# Substitutions in a minibinder against a phBC6A51-type homeodomain protein

A target glutamate, lying beside a short loop with exposed backbone, marked the most distinctive spot in an otherwise largely helical site. The target was a homeodomain phBC6A51-type domain-containing protein, possibly a single domain of it, and the binder was a 68-residue, two-helix miniprotein. No experimental measurements were involved, and all structures and binding effects were computational predictions.

Target sequence: MPRKTKLNDELIKICSENIKLGLPYSTCAKAIGITYETWANWTKYGKEGKEPYSRFYIAIQEAEAELMRECLNAVKMSMKLGDVKSAMFLLERRFGSDGYGRQSQVDVKAETKNLNVNVNATQDENEKIRREILSKLTPR

Starting binder: HYSEEEVDELFDDLMKAFKLLGKFFYDRMKKQYKELGEDEEEFEKSFKEMMKNMFEILKEDFIEIVSQ

Modelled complex:
Amino acid sequence: MPRKTKLNDELIKICSENIKLGLPYSTCAKAIGITYETWANWTKYGKEGKEPYSRFYIAIQEAEAELMRECLNAVKMSMKLGDVKSAMFLLERRFGSDGYGRQSQVDVKAETKNLNVNVNATQDENEKIRREILSKLTPR
Amino acid sequence: HYSEEEVDELFDDLMKAFKLLGKFFYDRMKKQYKELGEDEEEFEKSFKEMMKNMFEILKEDFIEIVSQ
């Protein structure tokens, strides 16, 4: 437990804004002058309902949800423009390189194997989806 | 508007974009989850369900767009 909390509404606002930009948590911690260990403790205290950390925790969760919504909208807009490659490029630049670096990409490859299993349960399922889509495109 | 070849290319690109999005949020949320001491198996199930729901939304939008 911190002796006297440094956490205040100004820091919460800064963290929310930085989370919405997609910055890694370690970078968010540095931006407000704390260690990542302190960041993790504040999150834990907030989940336990301890004030003022509960407001910190809620603000971070809301910022994450907003970021996720904006990313989904960006992909949807790219589909409407027929330019999903540009969306991939922007997502990779915004989220893939700046927050993780080359070392992070190696570590993420191992975890991406697990993600591929969770997101795409089978290649057969993806092929069925592809066939369904193509069948709806056969107007004469 | 779209030929079968164009639809196939757009779908492949959509899948790549979705995987990048999923990778980003998985890594990000997993780090937070570990610091909270939550059940890892429950996280994996909840994340998988979240990603499946997001993909269904994108899939429906994709079909609508390419079926015009």
């Amino acid at each position: 437990m911190p002796r006297k909390t440094k956490l205040n509404d100004e820091l919460i606002k800064i963290c929310s804004e930085n989370i919405k930009l997609g910055l890694p948590y370690s970078t968010c911690a540095k931006a407000i002058g704390i260690t990542y260990e302190t960041w993790a403790n504040w999150t834990k205290y907030g989940k336990e309902g301890k004030e003022p950390y509960s407001r910190f925790y809620i603000a971070i969760q809301e910022a994450e949800a907003e970021l996720m919504r904006e990313c989904l909208n960006a992909v949807k807009m790219s589909m409407k423009l027929g330019d999903v490659k540009s969306a991939m490029f922007l997502l990779e630049r915004r989220f893939g390189s700046d927050g993780y670096g080359r070392q992070s990409q190696v570590d993420v490859k191992a975890e991406t194997k697990n993600l591929n299993v969770n997101v795409n349960a089978t290649q057969d399922e993806n092929e069925k989806i592809r066939r369904e889509i193509l069948s709806k495109l056969t107007p004469r | 508007h779209y030929s079968e070849e164009e639809v196939d290319e757009l779908f492949d690109d959509l899948m790549k974009a979705f995987k990048l999005l999923g990778k980003f949020f998985y890594d990000r949320m997993k780090k937070q989850y570990k610091e909270l001491g939550e059940d890892e198996e429950e996280f994996e199930k909840s994340f998988k369900e979240m990603m499946k729901n997001m993909f269904e939304i994108l899939k429906e939008d994709f079909i609508e767009i390419v079926s015009q």

The glutamate, target Glu64, formed a salt bridge with binder Arg28. Each round was made on, and compared with, the best design up to that point, called the parent sequence. Substitutions always refer to the binder.

## Round 1: F24Q and M50Y

Binding was evaluated for F24Q with M50Y, which together were predicted to hurt it. In the first binder helix, Phe24 had rested against target Gly22, Leu67, Phe95 and Tyr100; in the second, Met50 had touched target Met68. The variant could not be placed reliably, and the loss could not be assigned to either substitution.

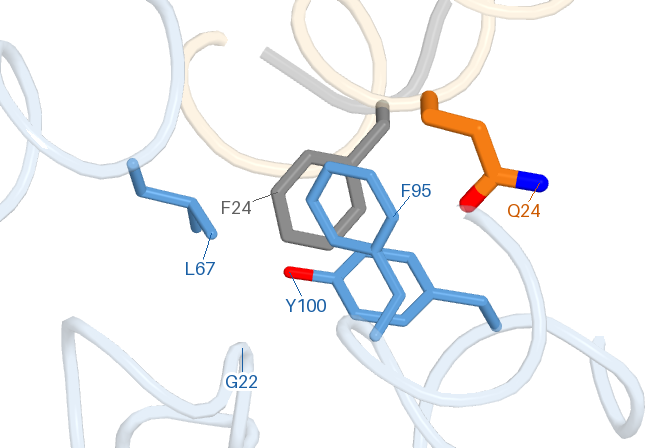
F24Q near target Gly22, Leu67, Phe95 and Tyr100, with the old side chain gray, the new one orange and target residues blue, as in all close-ups. Throughout, dashed lines are the polar contacts of just the one model drawn; a bond that most other predictions lack is treated as absent in the text.

## Round 2: F24K

Predicted binding after F24K was reduced. The binding mode again became uncertain, this time from a single substitution. The largely nonpolar patch around target Leu67 and Phe95 probably suited an aromatic ring better than a flexible, charged side chain.

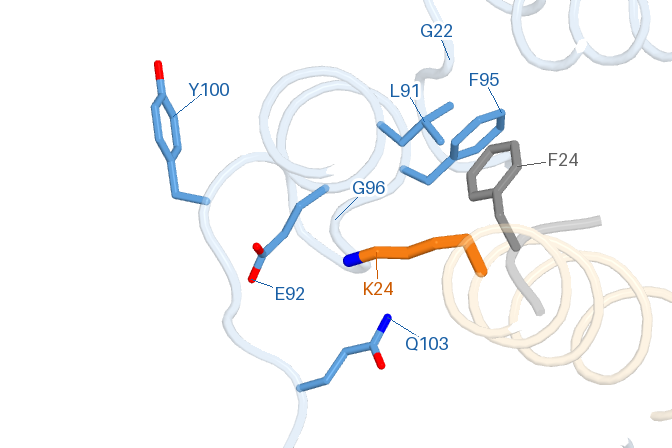
F24K with nearby target residues, including Gly22, Leu91, Phe95 and Tyr100.

## Round 3: Q32I

If tested, Q32I would be expected to fall behind the parent sequence. Gln32, in the first helix, had lain against target Tyr25 and Thr43 and hydrogen-bonded to the latter. No dependable pose emerged for isoleucine, which cannot make that bond and may have been too short and branched to compensate through packing.

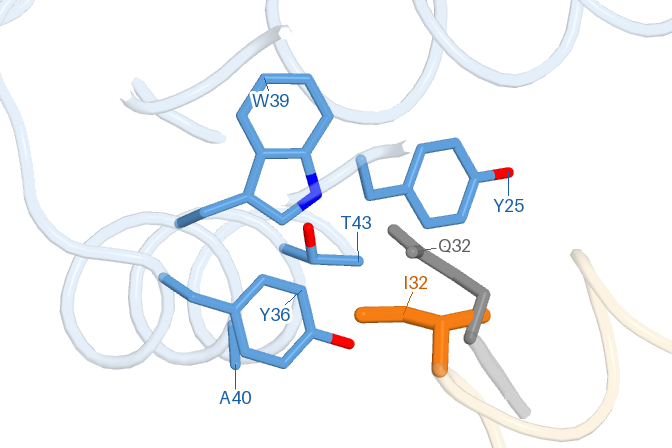
Q32I among target Tyr25, Tyr36, Trp39, Ala40 and Thr43.

## Round 4: E35D

E35D was predicted to help binding. Near the end of the first helix, Asp35 kept the glutamate's contacts with target Tyr36 and Ala40 and added a hydrogen bond to that tyrosine. The shorter side chain apparently positioned the same charge more suitably. E35D was carried forward.

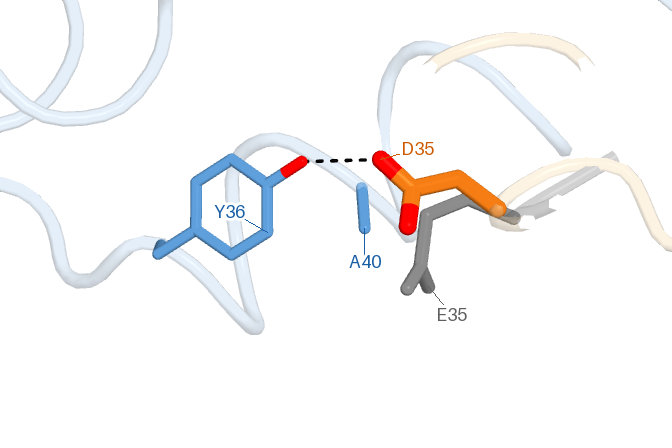
E35D beside target Tyr36 and Ala40.

## Round 5: M54S

Modelled binding after M54S was essentially unchanged. Met54, midway along the second helix, touched target Met68 and Leu72, whereas serine reached only Leu72. The lost contact seemed dispensable, perhaps because other binder residues also covered target Met68. The parent sequence was kept.

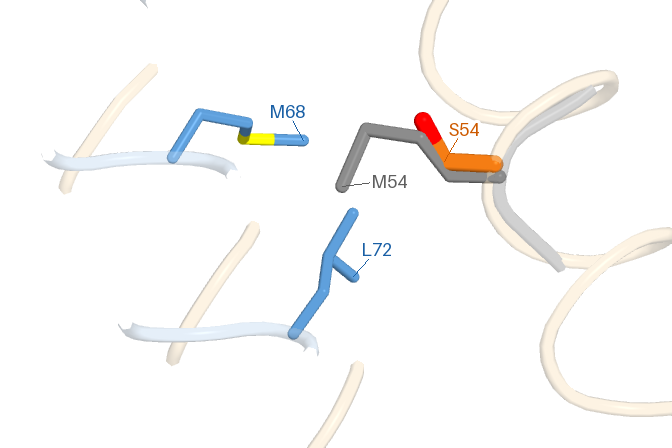
M54S beside target Met68 and Leu72.

## Round 6: D12S and R28Y

D12S with R28Y would be expected to finish far behind the parent sequence. Both sites lay in the first helix. Asp12 had formed a salt bridge with target Arg130, while Arg28 had paired with target Glu64 and hydrogen-bonded to the backbone of target Gly22 and Leu23. The variant had no reliable pose. Tyrosine cannot reproduce arginine's charge and multiple hydrogen-bond donors, but the two substitutions were not separated.

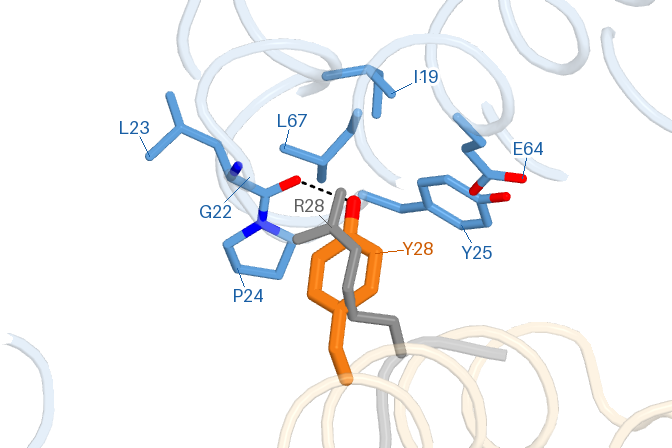
R28Y with nearby target residues, including Ile19, Gly22, Leu23 and Glu64.

## Round 7: D35L and L58Y

Binding was evaluated for D35L with L58Y, a pair computed to weaken it. Leucine could not retain the hydrogen bond from Asp35 to target Tyr36. In the second helix, tyrosine brought bulk and a hydroxyl to the spot where Leu58 met target Leu72 and Val75. Either could have been responsible, and the modelled complex was too uncertain to show new contacts.

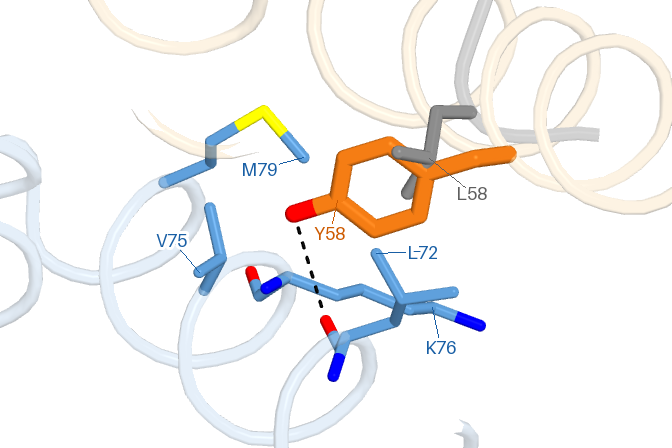
L58Y facing target Leu72, Val75, Lys76 and Met79.

## Round 8: F25K and L58W

Predicted binding after F25K and L58W was greatly reduced, and no trustworthy pose was obtained. Phe25, in the first helix, had covered target Leu67, Met68 and Cys71, a nonpolar surface poorly suited to lysine. Tryptophan may also have crowded target Leu72 and Val75. Both aromatic replacements of Leu58 came with a second substitution, so a size limit there remained conjecture.

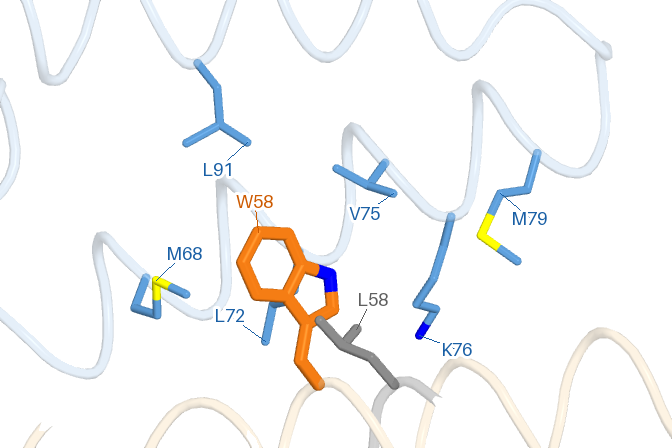
L58W with nearby target residues, including Leu72, Val75, Lys76 and Met79.

## Round 9: I57E

If tested, I57E would be expected to come out ahead of the parent sequence. Ile57, in the second helix, had made no lasting contact with the target. Glutamate formed salt bridges with target Arg69 and Lys76 and also lay against the lysine, probably exploiting positive charge that isoleucine could not use. I57E was carried forward.

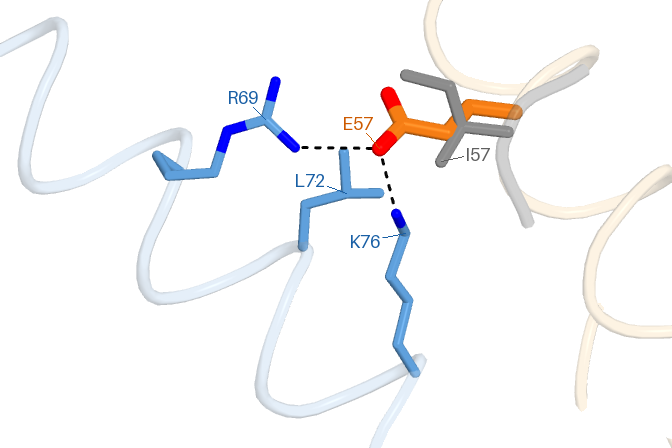
I57E near target Arg69, Leu72 and Lys76.

## Round 10: D8S

D8S was predicted neither to help nor to hurt binding. Early in the first helix, the salt bridge from Asp8 to target Arg130 gave way to a serine hydrogen bond with the same residue. A neutral polar partner seemed sufficient, possibly because binder Asp12 still supplied negative charge nearby. Asp8 was kept.

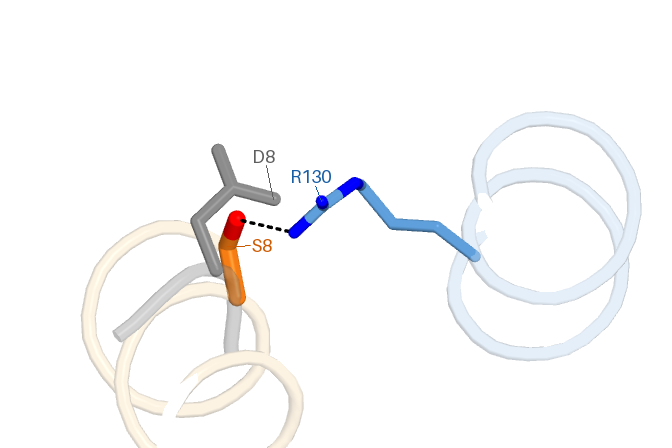
D8S beside target Arg130.

## Round 11: L36A and S67W

Computed binding after L36A and S67W was improved. At the end of the first helix, Leu36 had touched target Thr43, Lys44 and Lys47, whereas alanine met target Lys47 and Tyr57. Near the binder's C-terminus, Trp67 kept the serine's contact with target Lys136 and extended to target Leu137.

Neighboring contacts shifted too. Binder Lys31 gained target Tyr25, and binder Asp35 traded packing against target Tyr36 for Thr43. Binder Gln32 lost its contact with target Thr43 and a hydrogen bond to target Gln61. This round could not apportion the gain, and both substitutions were carried forward.

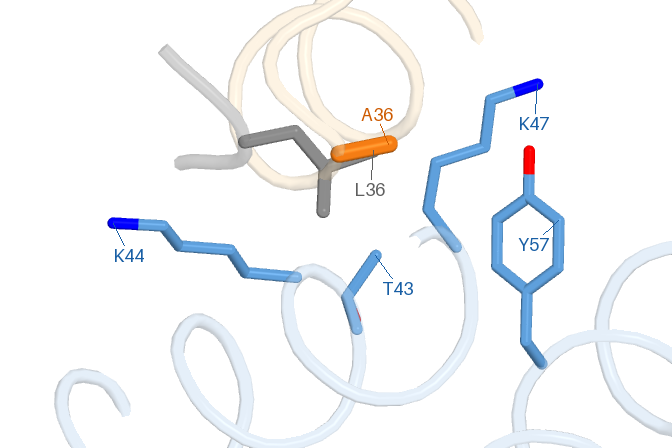
L36A among target Thr43, Lys44, Lys47 and Tyr57.

## Round 12: E57K

E57K would be expected to trail the parent sequence by a wide margin. The salt bridges to target Arg69 and Lys76 disappeared, and lysine found no stable partner. Binder Leu58 also lost target Val75, and binder Lys59 lost a salt bridge to target Glu132. Together with round 9, this suggested that the basic patch attracted an acid, tolerated a neutral residue and repelled a base. Glu57 was kept.

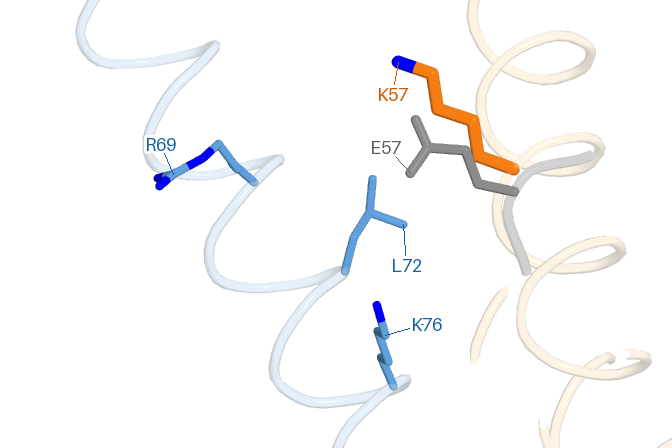
E57K near target Arg69, Leu72 and Lys76.

## Round 13: Q32F

Binding was evaluated for Q32F, which was predicted to strengthen it. Gln32 by then touched only target Tyr25, while phenylalanine also reached target Thr43, Tyr57, Ile60 and Gln61. Binder Tyr33 gained a hydrogen bond to target Gln61, although binder Trp67 lost target Leu137. Since isoleucine had fared worse than glutamine, albeit in an earlier background, the ring's reach and shape probably mattered more than hydrophobicity alone. Q32F was carried forward.

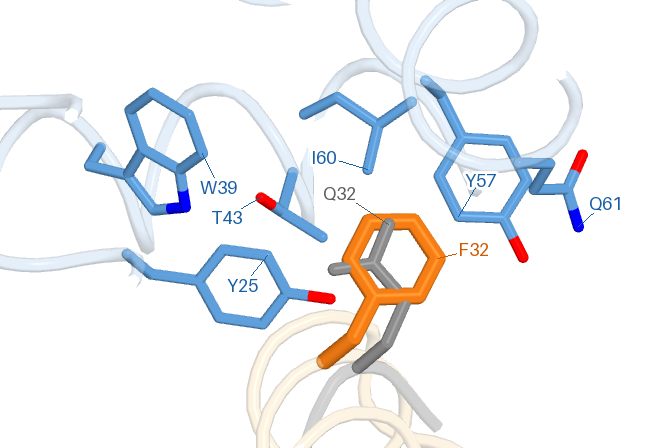
Q32F among target Tyr25, Trp39, Thr43, Tyr57, Ile60 and Gln61.

## Round 14: F18G

Predicted binding after F18G was reduced. Glycine gave up the contact between Phe18 and target Val119. Binder Met54 and Phe55 lost target Met68 and Ile129, respectively, while binder Leu21 gained target Leu91. Removing the ring may have loosened the surrounding packing, and glycine tends to destabilize the middle of a helix. Phe18 was kept.

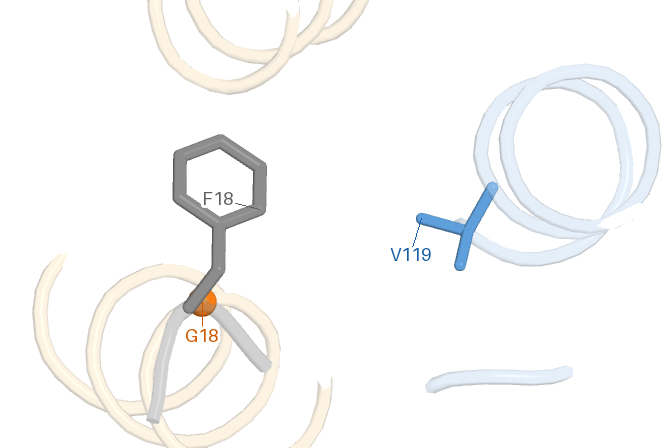
F18G beside target Val119.

## Round 15: K31Q

If tested, K31Q would be expected to come out level with the parent sequence. Lys31, in the first helix, lay against target Tyr25 and Tyr36. Glutamine kept the former contact and hydrogen-bonded to the latter tyrosine, an apparently even trade that was not adopted.

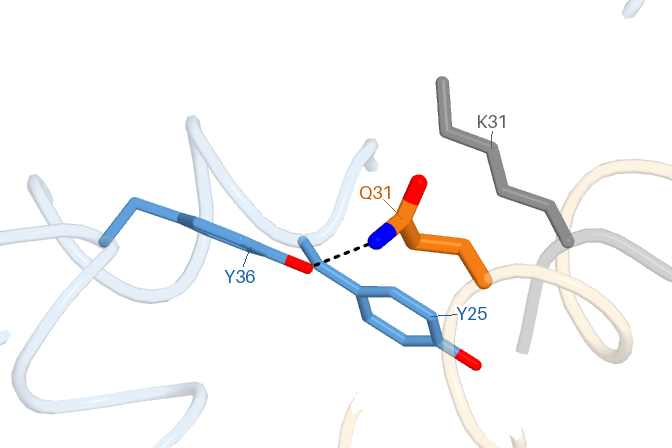
K31Q beside target Tyr25 and Tyr36.

## Round 16: A36L

A36L, which restored the starting residue, was predicted to hurt binding. Leucine touched target Thr43 and Lys44 in place of the alanine's contact with target Lys47. Binder Lys31, Phe32 and Asp35 lost target Tyr25, Gln61 and Ala40, respectively, suggesting that the larger side chain kept its neighbors from seating closely. This isolated a benefit of Ala36, which was kept, at least with Phe32 present.

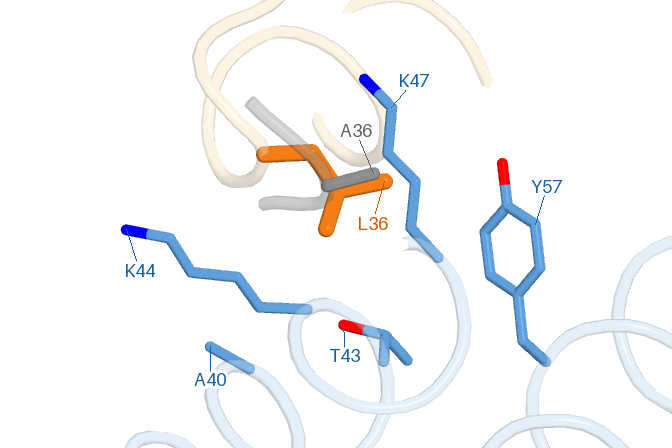
A36L among target Ala40, Thr43, Lys44, Lys47 and Tyr57.

## Round 17: E38Y

Modelled binding after E38Y was about the same. In the loop between the binder helices, tyrosine lay against target Lys47 where glutamate had formed a salt bridge, and the distant binder Leu10 lost target Val84. Packing may have offset the missing charge pair. Glu38 was kept.

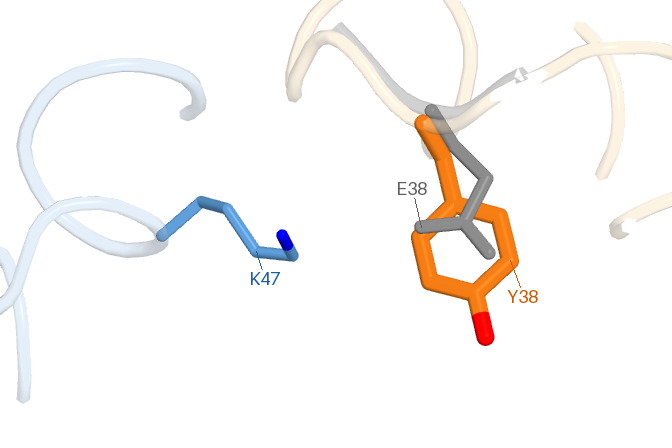
E38Y beside target Lys47.

## Round 18: M29Q and I65F

M29Q with I65F would be expected to match the parent sequence. In the first helix, Met29 had rested on target Met68, whereas glutamine only grazed target Glu64 and Met68. Late in the second, phenylalanine kept the isoleucine's contacts with target Met79 and Lys80. The binder shifted, its Ala36 gaining target Tyr57 while its Phe24 and Lys31 lost target Leu67 and Tyr25. Opposing effects could not be excluded, and neither substitution was adopted.

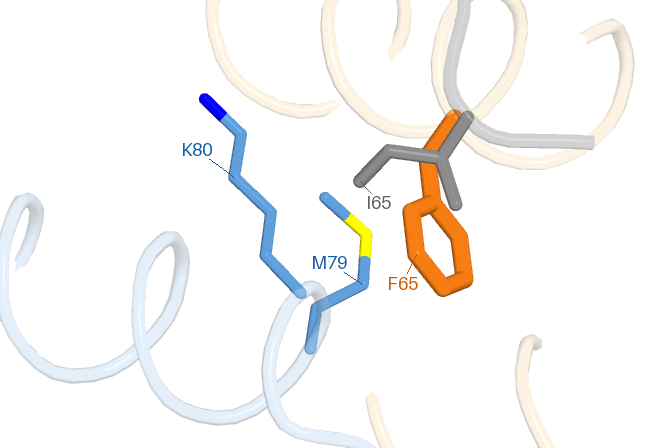
I65F beside target Met79 and Lys80.

## Round 19: H1E

H1E was computed neither to help nor to hurt binding. Neither histidine nor glutamate at the binder's N-terminus made a persistent target contact, which probably explained the indifference. The parent sequence was kept.

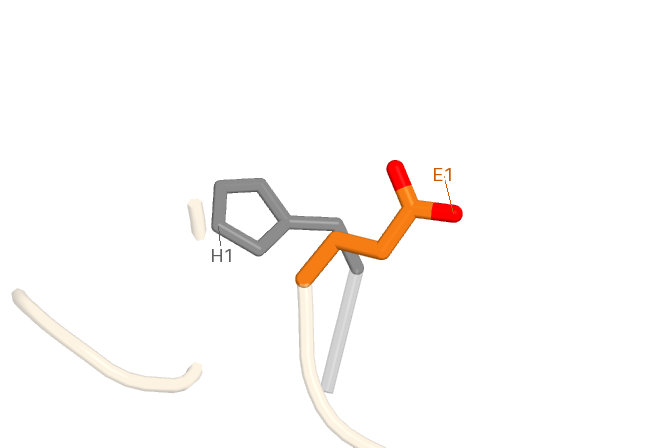
H1E, with no target residue close enough to be drawn.

## The resulting design

The best design overall arose in round 13 and carried Q32F, E35D, L36A, I57E and S67W. It was predicted to bind far better than the starting design, with a confidently modelled interface.

Final binder: HYSEEEVDELFDDLMKAFKLLGKFFYDRMKKFYKDAGEDEEEFEKSFKEMMKNMFEELKEDFIEIVWQ

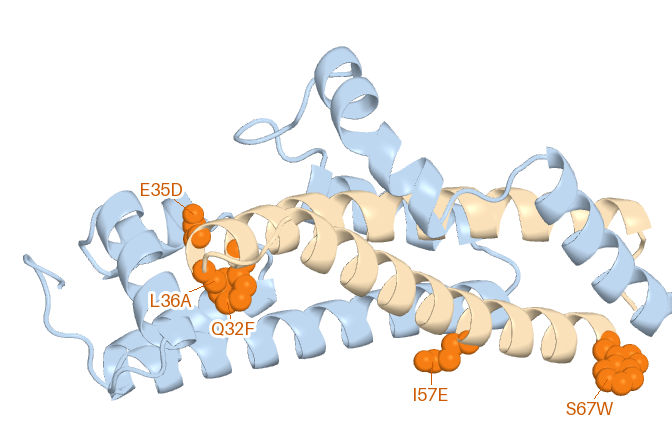
The whole final complex, with the target pale blue, the binder pale orange and side chains that differ from the start shown as orange spheres.

## What the predictions favored against this target

The predictions favored nonpolar packing along both binder helices. Phe24, against target Leu67 and Phe95, and Phe18, against target Val119, each had support from a single substitution. Phe25 and Leu58, covering the target helix from Leu67 to Val75, were changed only in pairs, but all those variants were predicted to bind worse. The same caveat applied to Arg28, which linked target Glu64 to the backbone around Gly22, and to Asp12 opposite target Arg130.

At the end of the first binder helix, the preferred arrangement was an aromatic ring at position 32 between target Tyr25 and Tyr57, a short acid at 35 hydrogen-bonded to target Tyr36, and a small residue at 36. On the second helix, position 57 called for an acid facing target Arg69 and Lys76. The contribution of binder Trp67 was never isolated, and binder positions 1, 8, 31, 38 and 54 tolerated the replacements tried.

The predictions argued against lysine at binder position 24, glycine at 18, isoleucine at 32, leucine at 36 and, most strongly among single substitutions, positive charge at 57.